# Fitting a nanobody to the helix and strand of a DUF4286 protein

The chemical problem at this site is that greasy and polar groups sit side by side. The target, a DUF4286 domain-containing protein from Cyclobacteriaceae, presents a helix mixing proline, methionine and leucine with threonine and asparagine, next to a strand carrying both charges. A binder has to cover the hydrocarbon while compensating any polar groups it takes out of water.

Target sequence: MIVYNITISVDRKIEGEFIRWMKDTYIPMVLNTGYFFDYRFLRLLNHPEEGEGVNFATQFYAETMEKMMGFENQQAHLVQEALEKRFQGEFVFFRSLLESVD

Starting nanobody: QWQLVESGGGLVQAGGSLRLSCTASGFSISDYNLGWYRQTAGNEREWVAFIATGSDTYYADSVKGRFTISRDNAKNTVYLQMNSLKPEDTAVYYCAANRISRRDGRRDIYNYWGQGTPVTVSS

Predicted structure:
Amino acid sequence: MIVYNITISVDRKIEGEFIRWMKDTYIPMVLNTGYFFDYRFLRLLNHPEEGEGVNFATQFYAETMEKMMGFENQQAHLVQEALEKRFQGEFVFFRSLLESVD
Amino acid sequence: QWQLVESGGGLVQAGGSLRLSCTASGFSISDYNLGWYRQTAGNEREWVAFIATGSDTYYADSVKGRFTISRDNAKNTVYLQMNSLKPEDTAVYYCAANRISRRDGRRDIYNYWGQGTPVTVSS
Repeated sequence: MIVYNITISVDRKIEGEFIRWMKDTYIPMVLNTGYFFDYRFLRLLNHPEEGEGVNFATQFYAETMEKMMGFENQQAHLVQEALEKRFQGEFVFFRSLLESVD
Repeated sequence: QWQLVESGGGLVQAGGSLRLSCTASGFSISDYNLGWYRQTAGNEREWVAFIATGSDTYYADSVKGRFTISRDNAKNTVYLQMNSLKPEDTAVYYCAANRISRRDGRRDIYNYWGQGTPVTVSS
């Protein structure tokens, strides 16, 4: 099992709008590609200092590395482009791939 | 039991138009996010357009301004109007439906795909 983890930091003033858009549009858009069978959308429980963004982890679960690479090669630009279009530089994001060791 | 069936594909000259339809049976599209994807030989499927349950629409840059996605929940059908077609639009086009159900701490994810309809744009 492969986890496609996207950590997203957004300005605090847009947190509510970001959560709503992620749940209603972004996550469904990524799942609709058919490469992932599950997801988690999590707020990081750190206390950002003034001026720091609010951090979220969005995790998409792929059954195989083949599925994960299919998404990365064909669809990942879609995901980044939609996020950039909607929030226009009011975010920073960072990706990591995780493999289940259980 | 459930099914998505695409139609409206065919051969068309460059600059022409086609309207693709995708009709669902076994479920109502009203609760689903809907998308169109396309695939050329030897390549993975490429996203084309997406319409959320709230009717917001999104398009790949390569088709923006030329293609329009829409839905008719009463007919259980999603459409892709393709105008100003180019040879590079030649592909098999697939529709997809997605729903996330969030109940009692459970998340159930439903993904359905059609069988595809071929579109050929000749120069």

Every structure and binding effect here is computed rather than measured. Numbering is sequential along each chain, not an antibody scheme. Replacements are always in the nanobody, and each round is built on and compared with the best design so far, called the reference.

## Round 1: R107Y

Once R107Y is made, the predicted interaction is severely undermined. In CDR3, R107 forms a salt bridge with target D38, hydrogen-bonds to the backbone of target Y39 and lies against Y39 and R40, despite the latter's like charge. Tyrosine cannot keep the salt bridge, which may be why no reliable binding arrangement emerges.

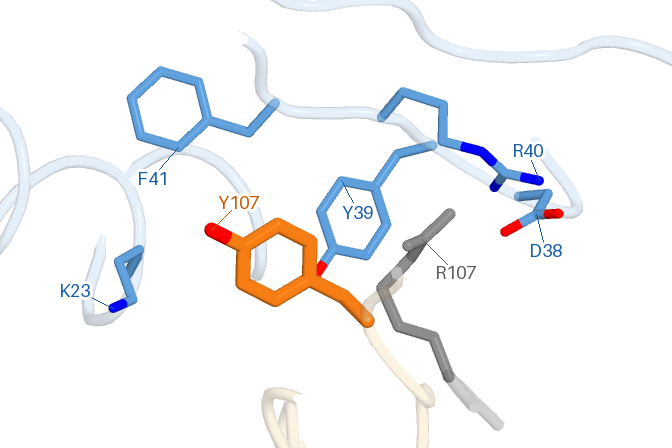
R107Y near target D38, Y39 and R40, with the old side chain gray, the new one orange and target residues blue. The close-ups each come from a single predicted structure, whose polar contacts are dashed; the description keeps to bonds found in a majority of the models.

## Round 2: G35K, R102G, R107K

Should the binder carry G35K, R102G and R107K, its predicted affinity falls sharply. The variant cannot be placed convincingly. Glycine removes the R102 side chain and presumably its hydrogen bond to target Y39, lysine shortens the reach toward target D38, and K35 adds bulk near target N32. Any of these could be responsible.

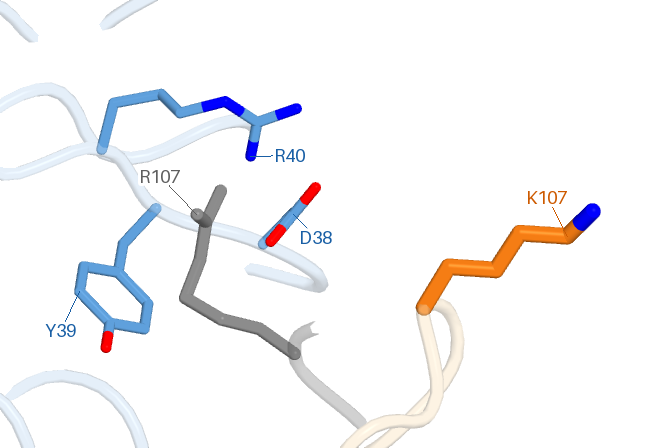
R107K overlaid on the reference pose, beside target D38, Y39 and R40.

## Round 3: N33H, D56E, Y58F

With N33H, D56E and Y58F installed, the nanobody is predicted to be a better binder and becomes the reference. In CDR2, Y58 hydrogen-bonds to target W21 and rests on T25 and M29; F58 gives up that bond but packs against target W21, T25, M29 and A82. The longer E56 takes over the bond to W21, where D56 has no steady contact.

In CDR1, H33 keeps the contact with target P28, while the binder's N98 gains hydrogen bonds to target N32 and the P28 backbone. Dividing polar and greasy jobs between two residues plausibly helps, though no single replacement can be credited.

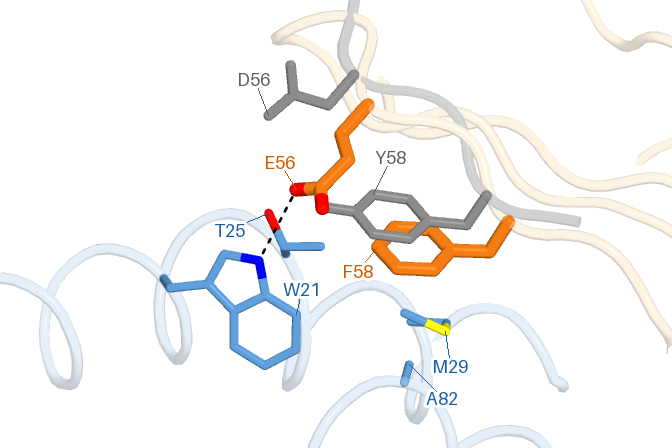
Y58F and D56E with target W21, T25, M29 and A82.

## Round 4: F58N

For F58N, the prediction is much worse binding. Asparagine is small and polar, probably a poor substitute for a ring covering target W21, T25, M29 and A82, and the complex has no dependable geometry.

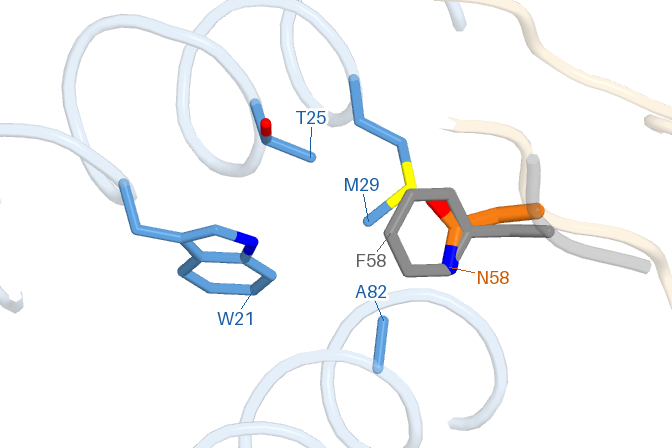
F58N with target W21, T25, M29 and A82.

## Round 5: F50L, A97R, R102S

F50L, A97R and R102S bring a large predicted loss in complex formation, and no trustworthy pose. F50 in CDR2 spans target P28, M29 and N32, which leucine may cover less well. Arginine could also crowd the spot where A97 grazes target N32, and serine may not reach target Y39 as R102 does.

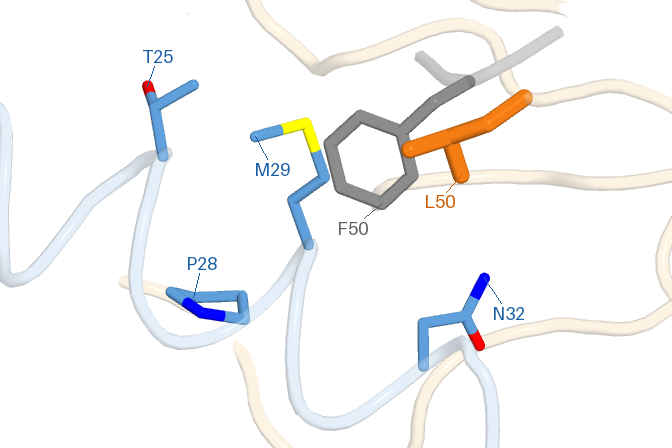
F50L with target T25, P28, M29 and N32.

## Round 6: N111R

Carrying N111R, the modelled complex appears more stable, and this becomes the reference. N111 in CDR3 only brushes target L31 and N32, whereas arginine hydrogen-bonds to the N32 backbone and lies against target N32 and G34. The gain belongs to this replacement, probably because a long donor can reach a backbone carbonyl near the helix end.

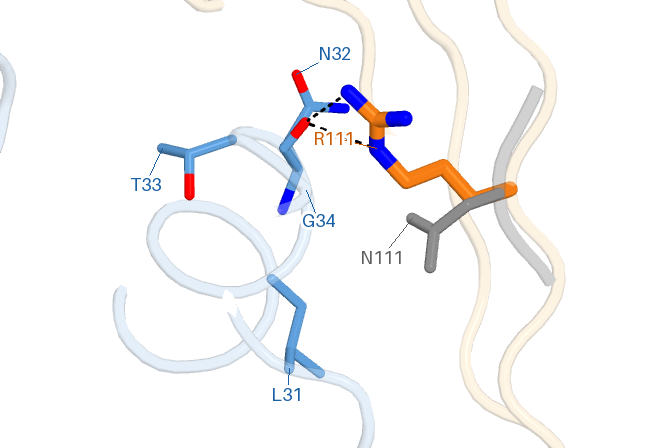
N111R with target L31, N32, T33 and G34.

## Round 7: L34F, S55G, N98M

Once L34F, S55G and N98M are made, the predicted interaction is roughly preserved, so the reference stays. M98 trades asparagine's hydrogen bonds for packing on target P28, L31 and N32. Neither F34 nor G55 makes steady contact. The binder's E56 picks up target T25, while its framework Y37 loses target N32 and T33, so gains and losses may cancel.

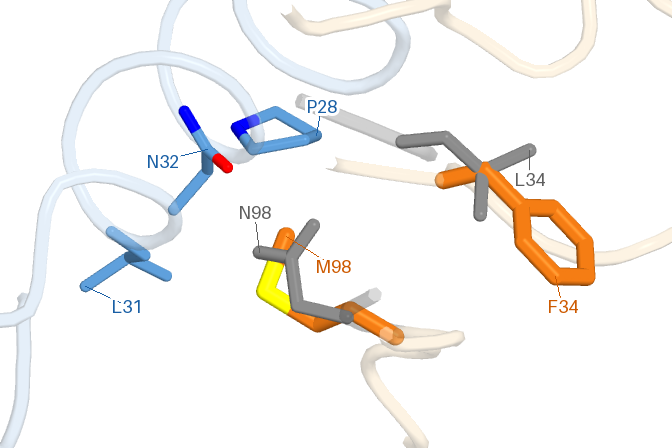
N98M and L34F with target P28, L31 and N32.

## Round 8: H33Y, F58Y, N98L

Should the binder carry H33Y, F58Y and N98L, its computed affinity drops steeply. Y33 keeps target P28 and adds a hydrogen bond to the backbone of target D24. However, Y58 loses the packing on target W21, and L98 swaps hydrogen bonds for packing on target P28, L31 and N32. These contacts do not single out a cause.

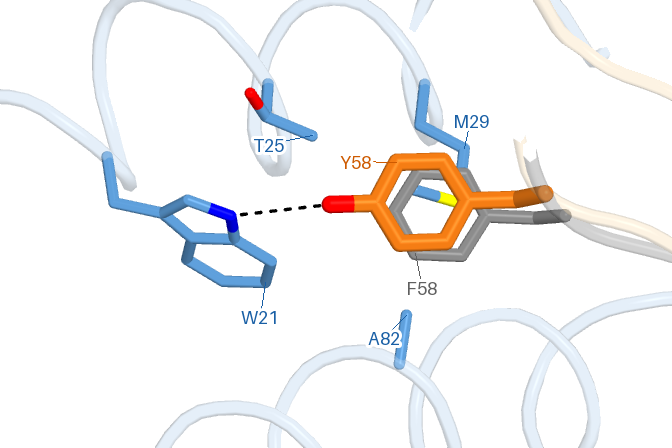
F58Y with target W21, T25, M29 and A82.

## Round 9: R107Y

With R107Y installed on the present reference, the nanobody is predicted to be about equivalent, and the replacement is not kept. Tyrosine gives up the salt bridge to target D38 and rests on target L31 and Y39. The binder shifts, its framework E44 pairing with target K67 while its Y37 loses contact. Compared with round 1, the replacements adopted since may have reduced the dependence on R107.

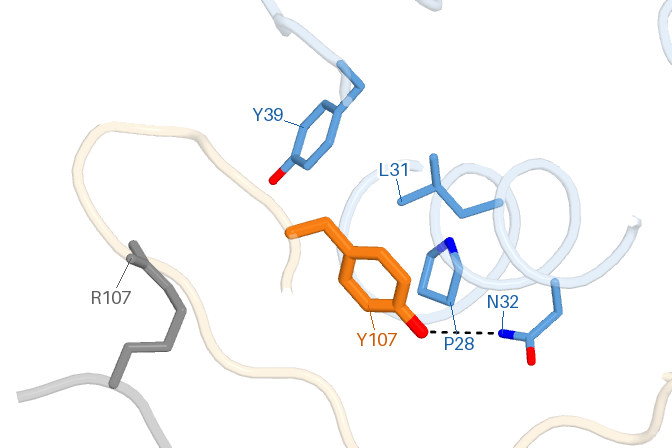
R107Y with target P28, L31, N32 and Y39, the old binder overlaid on the new pose.

## Round 10: F50L, A97N, R111S

For F50L, A97N and R111S, predicted binding worsens greatly, with no credible placement on the target. Serine is probably too short for R111's bond to the target N32 backbone, and leucine again removes the ring over target P28 and M29. N97 also enlarges a marginal contact residue, so the blame cannot be divided.

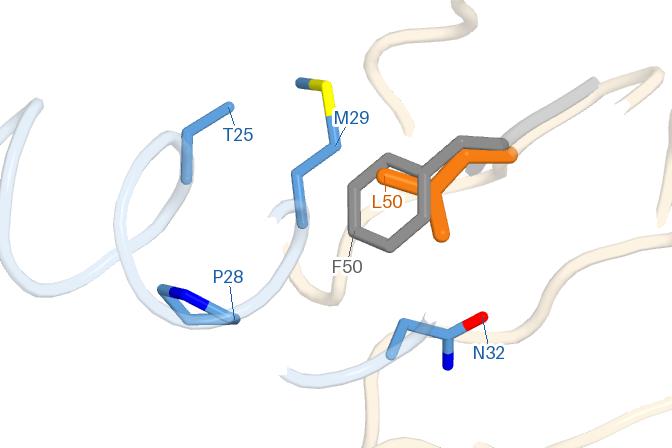
F50L overlaid on the reference pose, with target P28, M29 and N32.

## Round 11: T53I, N98M, I109L

T53I, N98M and I109L bring a predicted gain in complex formation, and all are carried forward. In CDR3, I109 contacts target L31 and Y39, whereas L109 lies along the helix on target P28, L31 and N32. M98 loses asparagine's hydrogen bonds and only skims target N32, and I53 just reaches target D24.

The binder also resettles: its W47 meets target M29, its A52 and E56 meet target T25, and its Y37 gives up packing on target N32 and T33. A better overall fit to the helix is a reasonable explanation.

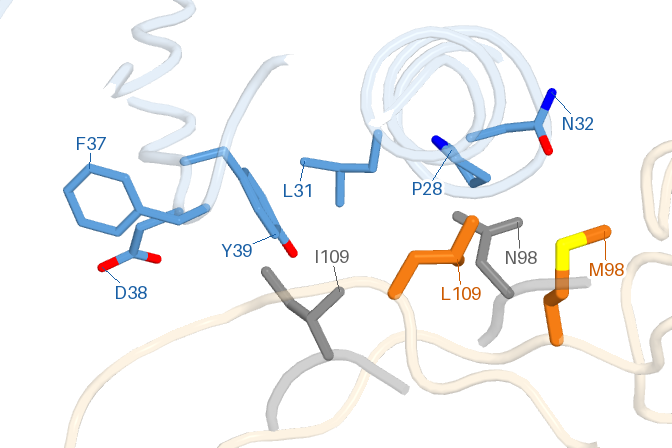
I109L and N98M with target P28, L31, N32 and Y39.

## Round 12: A52K, F58M, L109F

Carrying A52K, F58M and L109F, the modelled complex appears far less stable and has no well-defined arrangement. Lysine may not fit where A52 meets target T25, methionine removes the flat ring over target M29 and A82, and phenylalanine may crowd leucine's place by target L31.

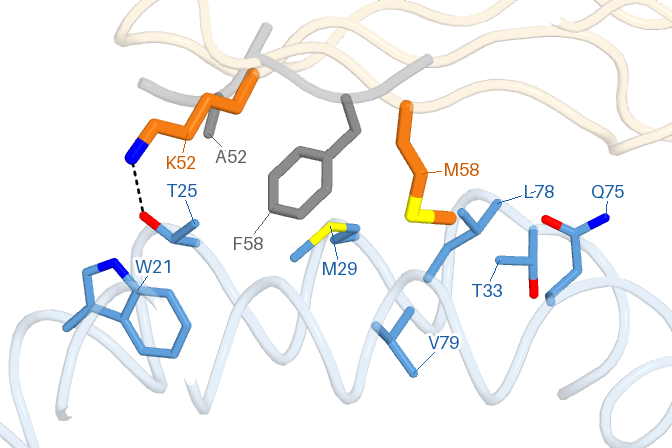
F58M and A52K with target W21, T25, M29 and L78.

## Round 13: E56W, I100Y, L109N

Once E56W, I100Y and L109N are made, the predicted interaction is badly weakened, leaving the pose uncertain. Tryptophan cannot accept E56's hydrogen bond from target W21. Tyrosine enlarges I100, which nestles among target P28, L31 and Y39, and asparagine puts an amide on leucine's largely greasy patch. Each is a plausible cost.

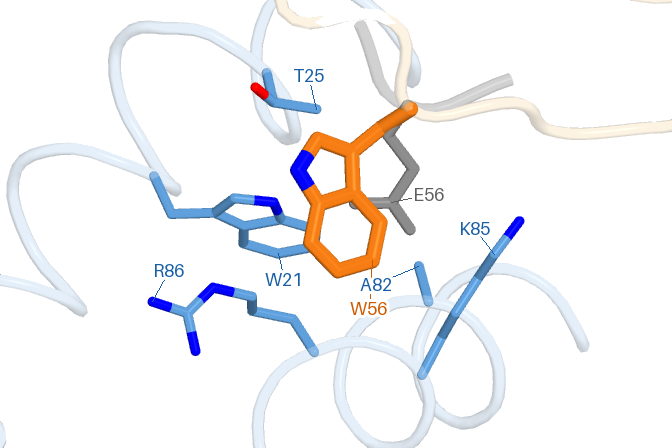
E56W with target W21, T25, A82, K85 and R86.

## Round 14: F58I

Should the binder carry F58I, its expected affinity falls a long way. Isoleucine keeps target M29 and A82 but misses T25. The binder moves, pulling its A52 off target T25 and its R106 off target F37 and D38, and bringing its D61 near the like charge of target E81. Hydrophobicity alone seems insufficient here.

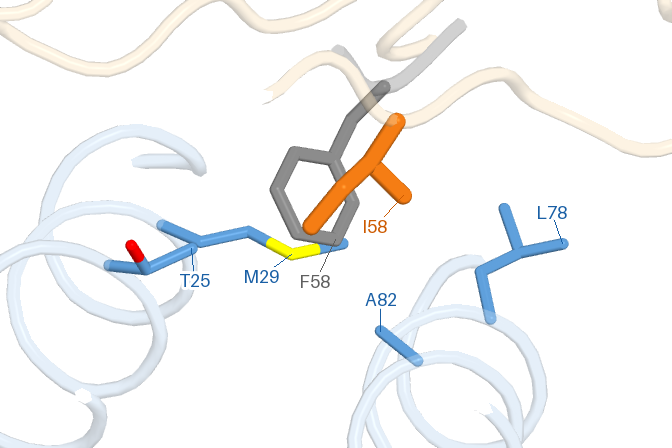
F58I with target T25, M29, L78 and A82.

## Round 15: G54H, E56S, M98N

With G54H, E56S and M98N installed, the nanobody is predicted to be far inferior and finds no convincing pose. Serine probably falls short of E56's partners, target W21 and T25, while histidine adds bulk where G54 approaches target D24 and T25. N98 serves in earlier references, making it a less obvious suspect.

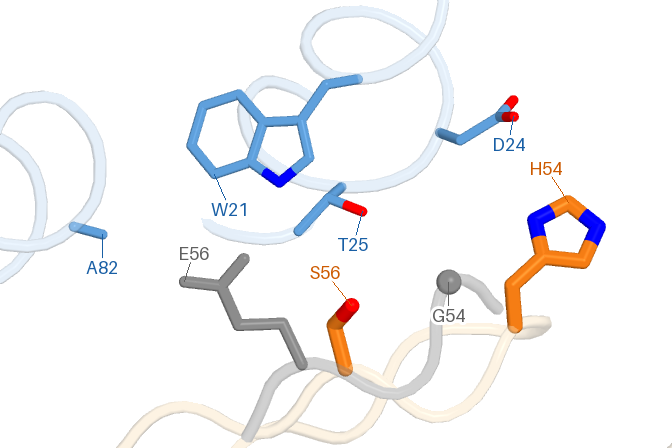
E56S and G54H with target W21, D24 and T25.

## Round 16: F58Y

For F58Y alone, computed binding worsens greatly. The ring still contacts target T25, M29 and A82, and adds L78. Elsewhere, despite some new contacts, the binder's W47 loses target M29, its L109 loses target N32 and its R107 loses a backbone bond to target D38. The hydroxyl may be awkward to accommodate, though the contacts hardly explain so large a penalty.

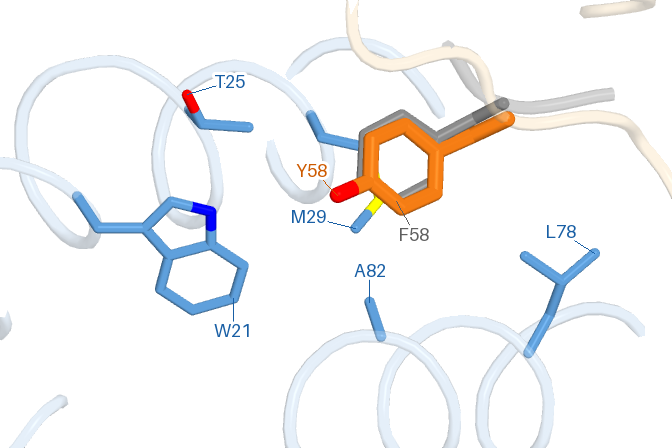
F58Y with target W21, T25, M29, L78 and A82.

## Round 17: E56T, R107Y, L109P

E56T, R107Y and L109P bring a heavy predicted loss, without a reliable model of the complex. Threonine likely cannot reach target W21, and proline may distort CDR3 where leucine meets the helix. R107Y alters the contact with target D38, Y39 and R40, but its mixed history leaves its share unclear.

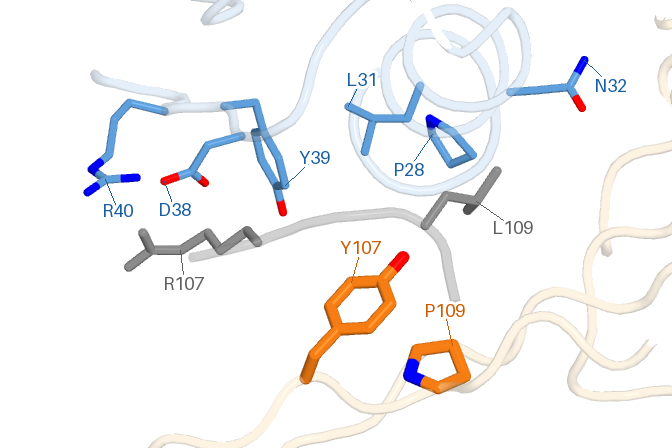
R107Y and L109P overlaid on the reference pose, with target L31, N32, D38 and Y39.

## Round 18: H33F, M98L, L109I

Carrying H33F, M98L and L109I, the modelled complex appears much less stable. F33 extends from target P28 to M29 and N32, and L98 packs on target P28, L31 and N32, but I109 retains only target L31. As the binder shifts, its W47 leaves target M29 and its F50 leaves target P28. The new packing may displace more useful contacts.

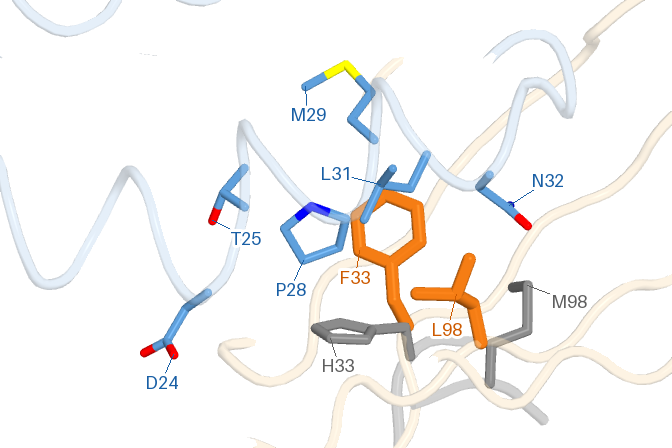
H33F and M98L with target P28, M29, L31 and N32.

## What this target wants

The best design comes from round 11 and is predicted to bind far better than the start. It carries N33H, T53I, D56E, Y58F, N98M, I109L and N111R.

Final sequence: QWQLVESGGGLVQAGGSLRLSCTASGFSISDYHLGWYRQTAGNEREWVAFIAIGSETFYADSVKGRFTISRDNAKNTVYLQMNSLKPEDTAVYYCAAMRISRRDGRRDLYRYWGQGTPVTVSS

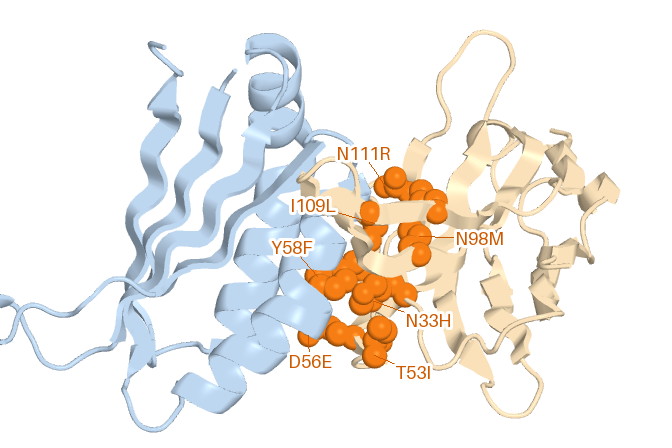
The final complex, with the target pale blue, the binder pale orange and side chains that differ from the start as orange spheres.

The predictions favor well-fitted hydrophobic cover around target T25, P28, M29 and L31, supplied by the binder's W47, F50, A52, F58, I100 and L109, with H33 alongside. The firmest preference is phenylalanine at 58, where asparagine, isoleucine and tyrosine each do far worse alone. Support for a ring at 50, small residues at 52 and 54, and aliphatic residues at 100 and 109 comes only from combined replacements.

Around this patch, the predictions favor long polar side chains: E56 reaching target W21 and, as an isolated gain, R111 reaching the target N32 backbone. The binder's K64 and R106 form salt bridges with target E81 and E63 respectively, though neither is varied. Its R107 lies along the target strand, with an importance that depends on the background.

The changes to avoid, by these predictions, are replacing F58 and, less certainly, shortening the polar contacts or adding bulk against the helix. Extra contacts at one position can come with losses across the rest of the interface.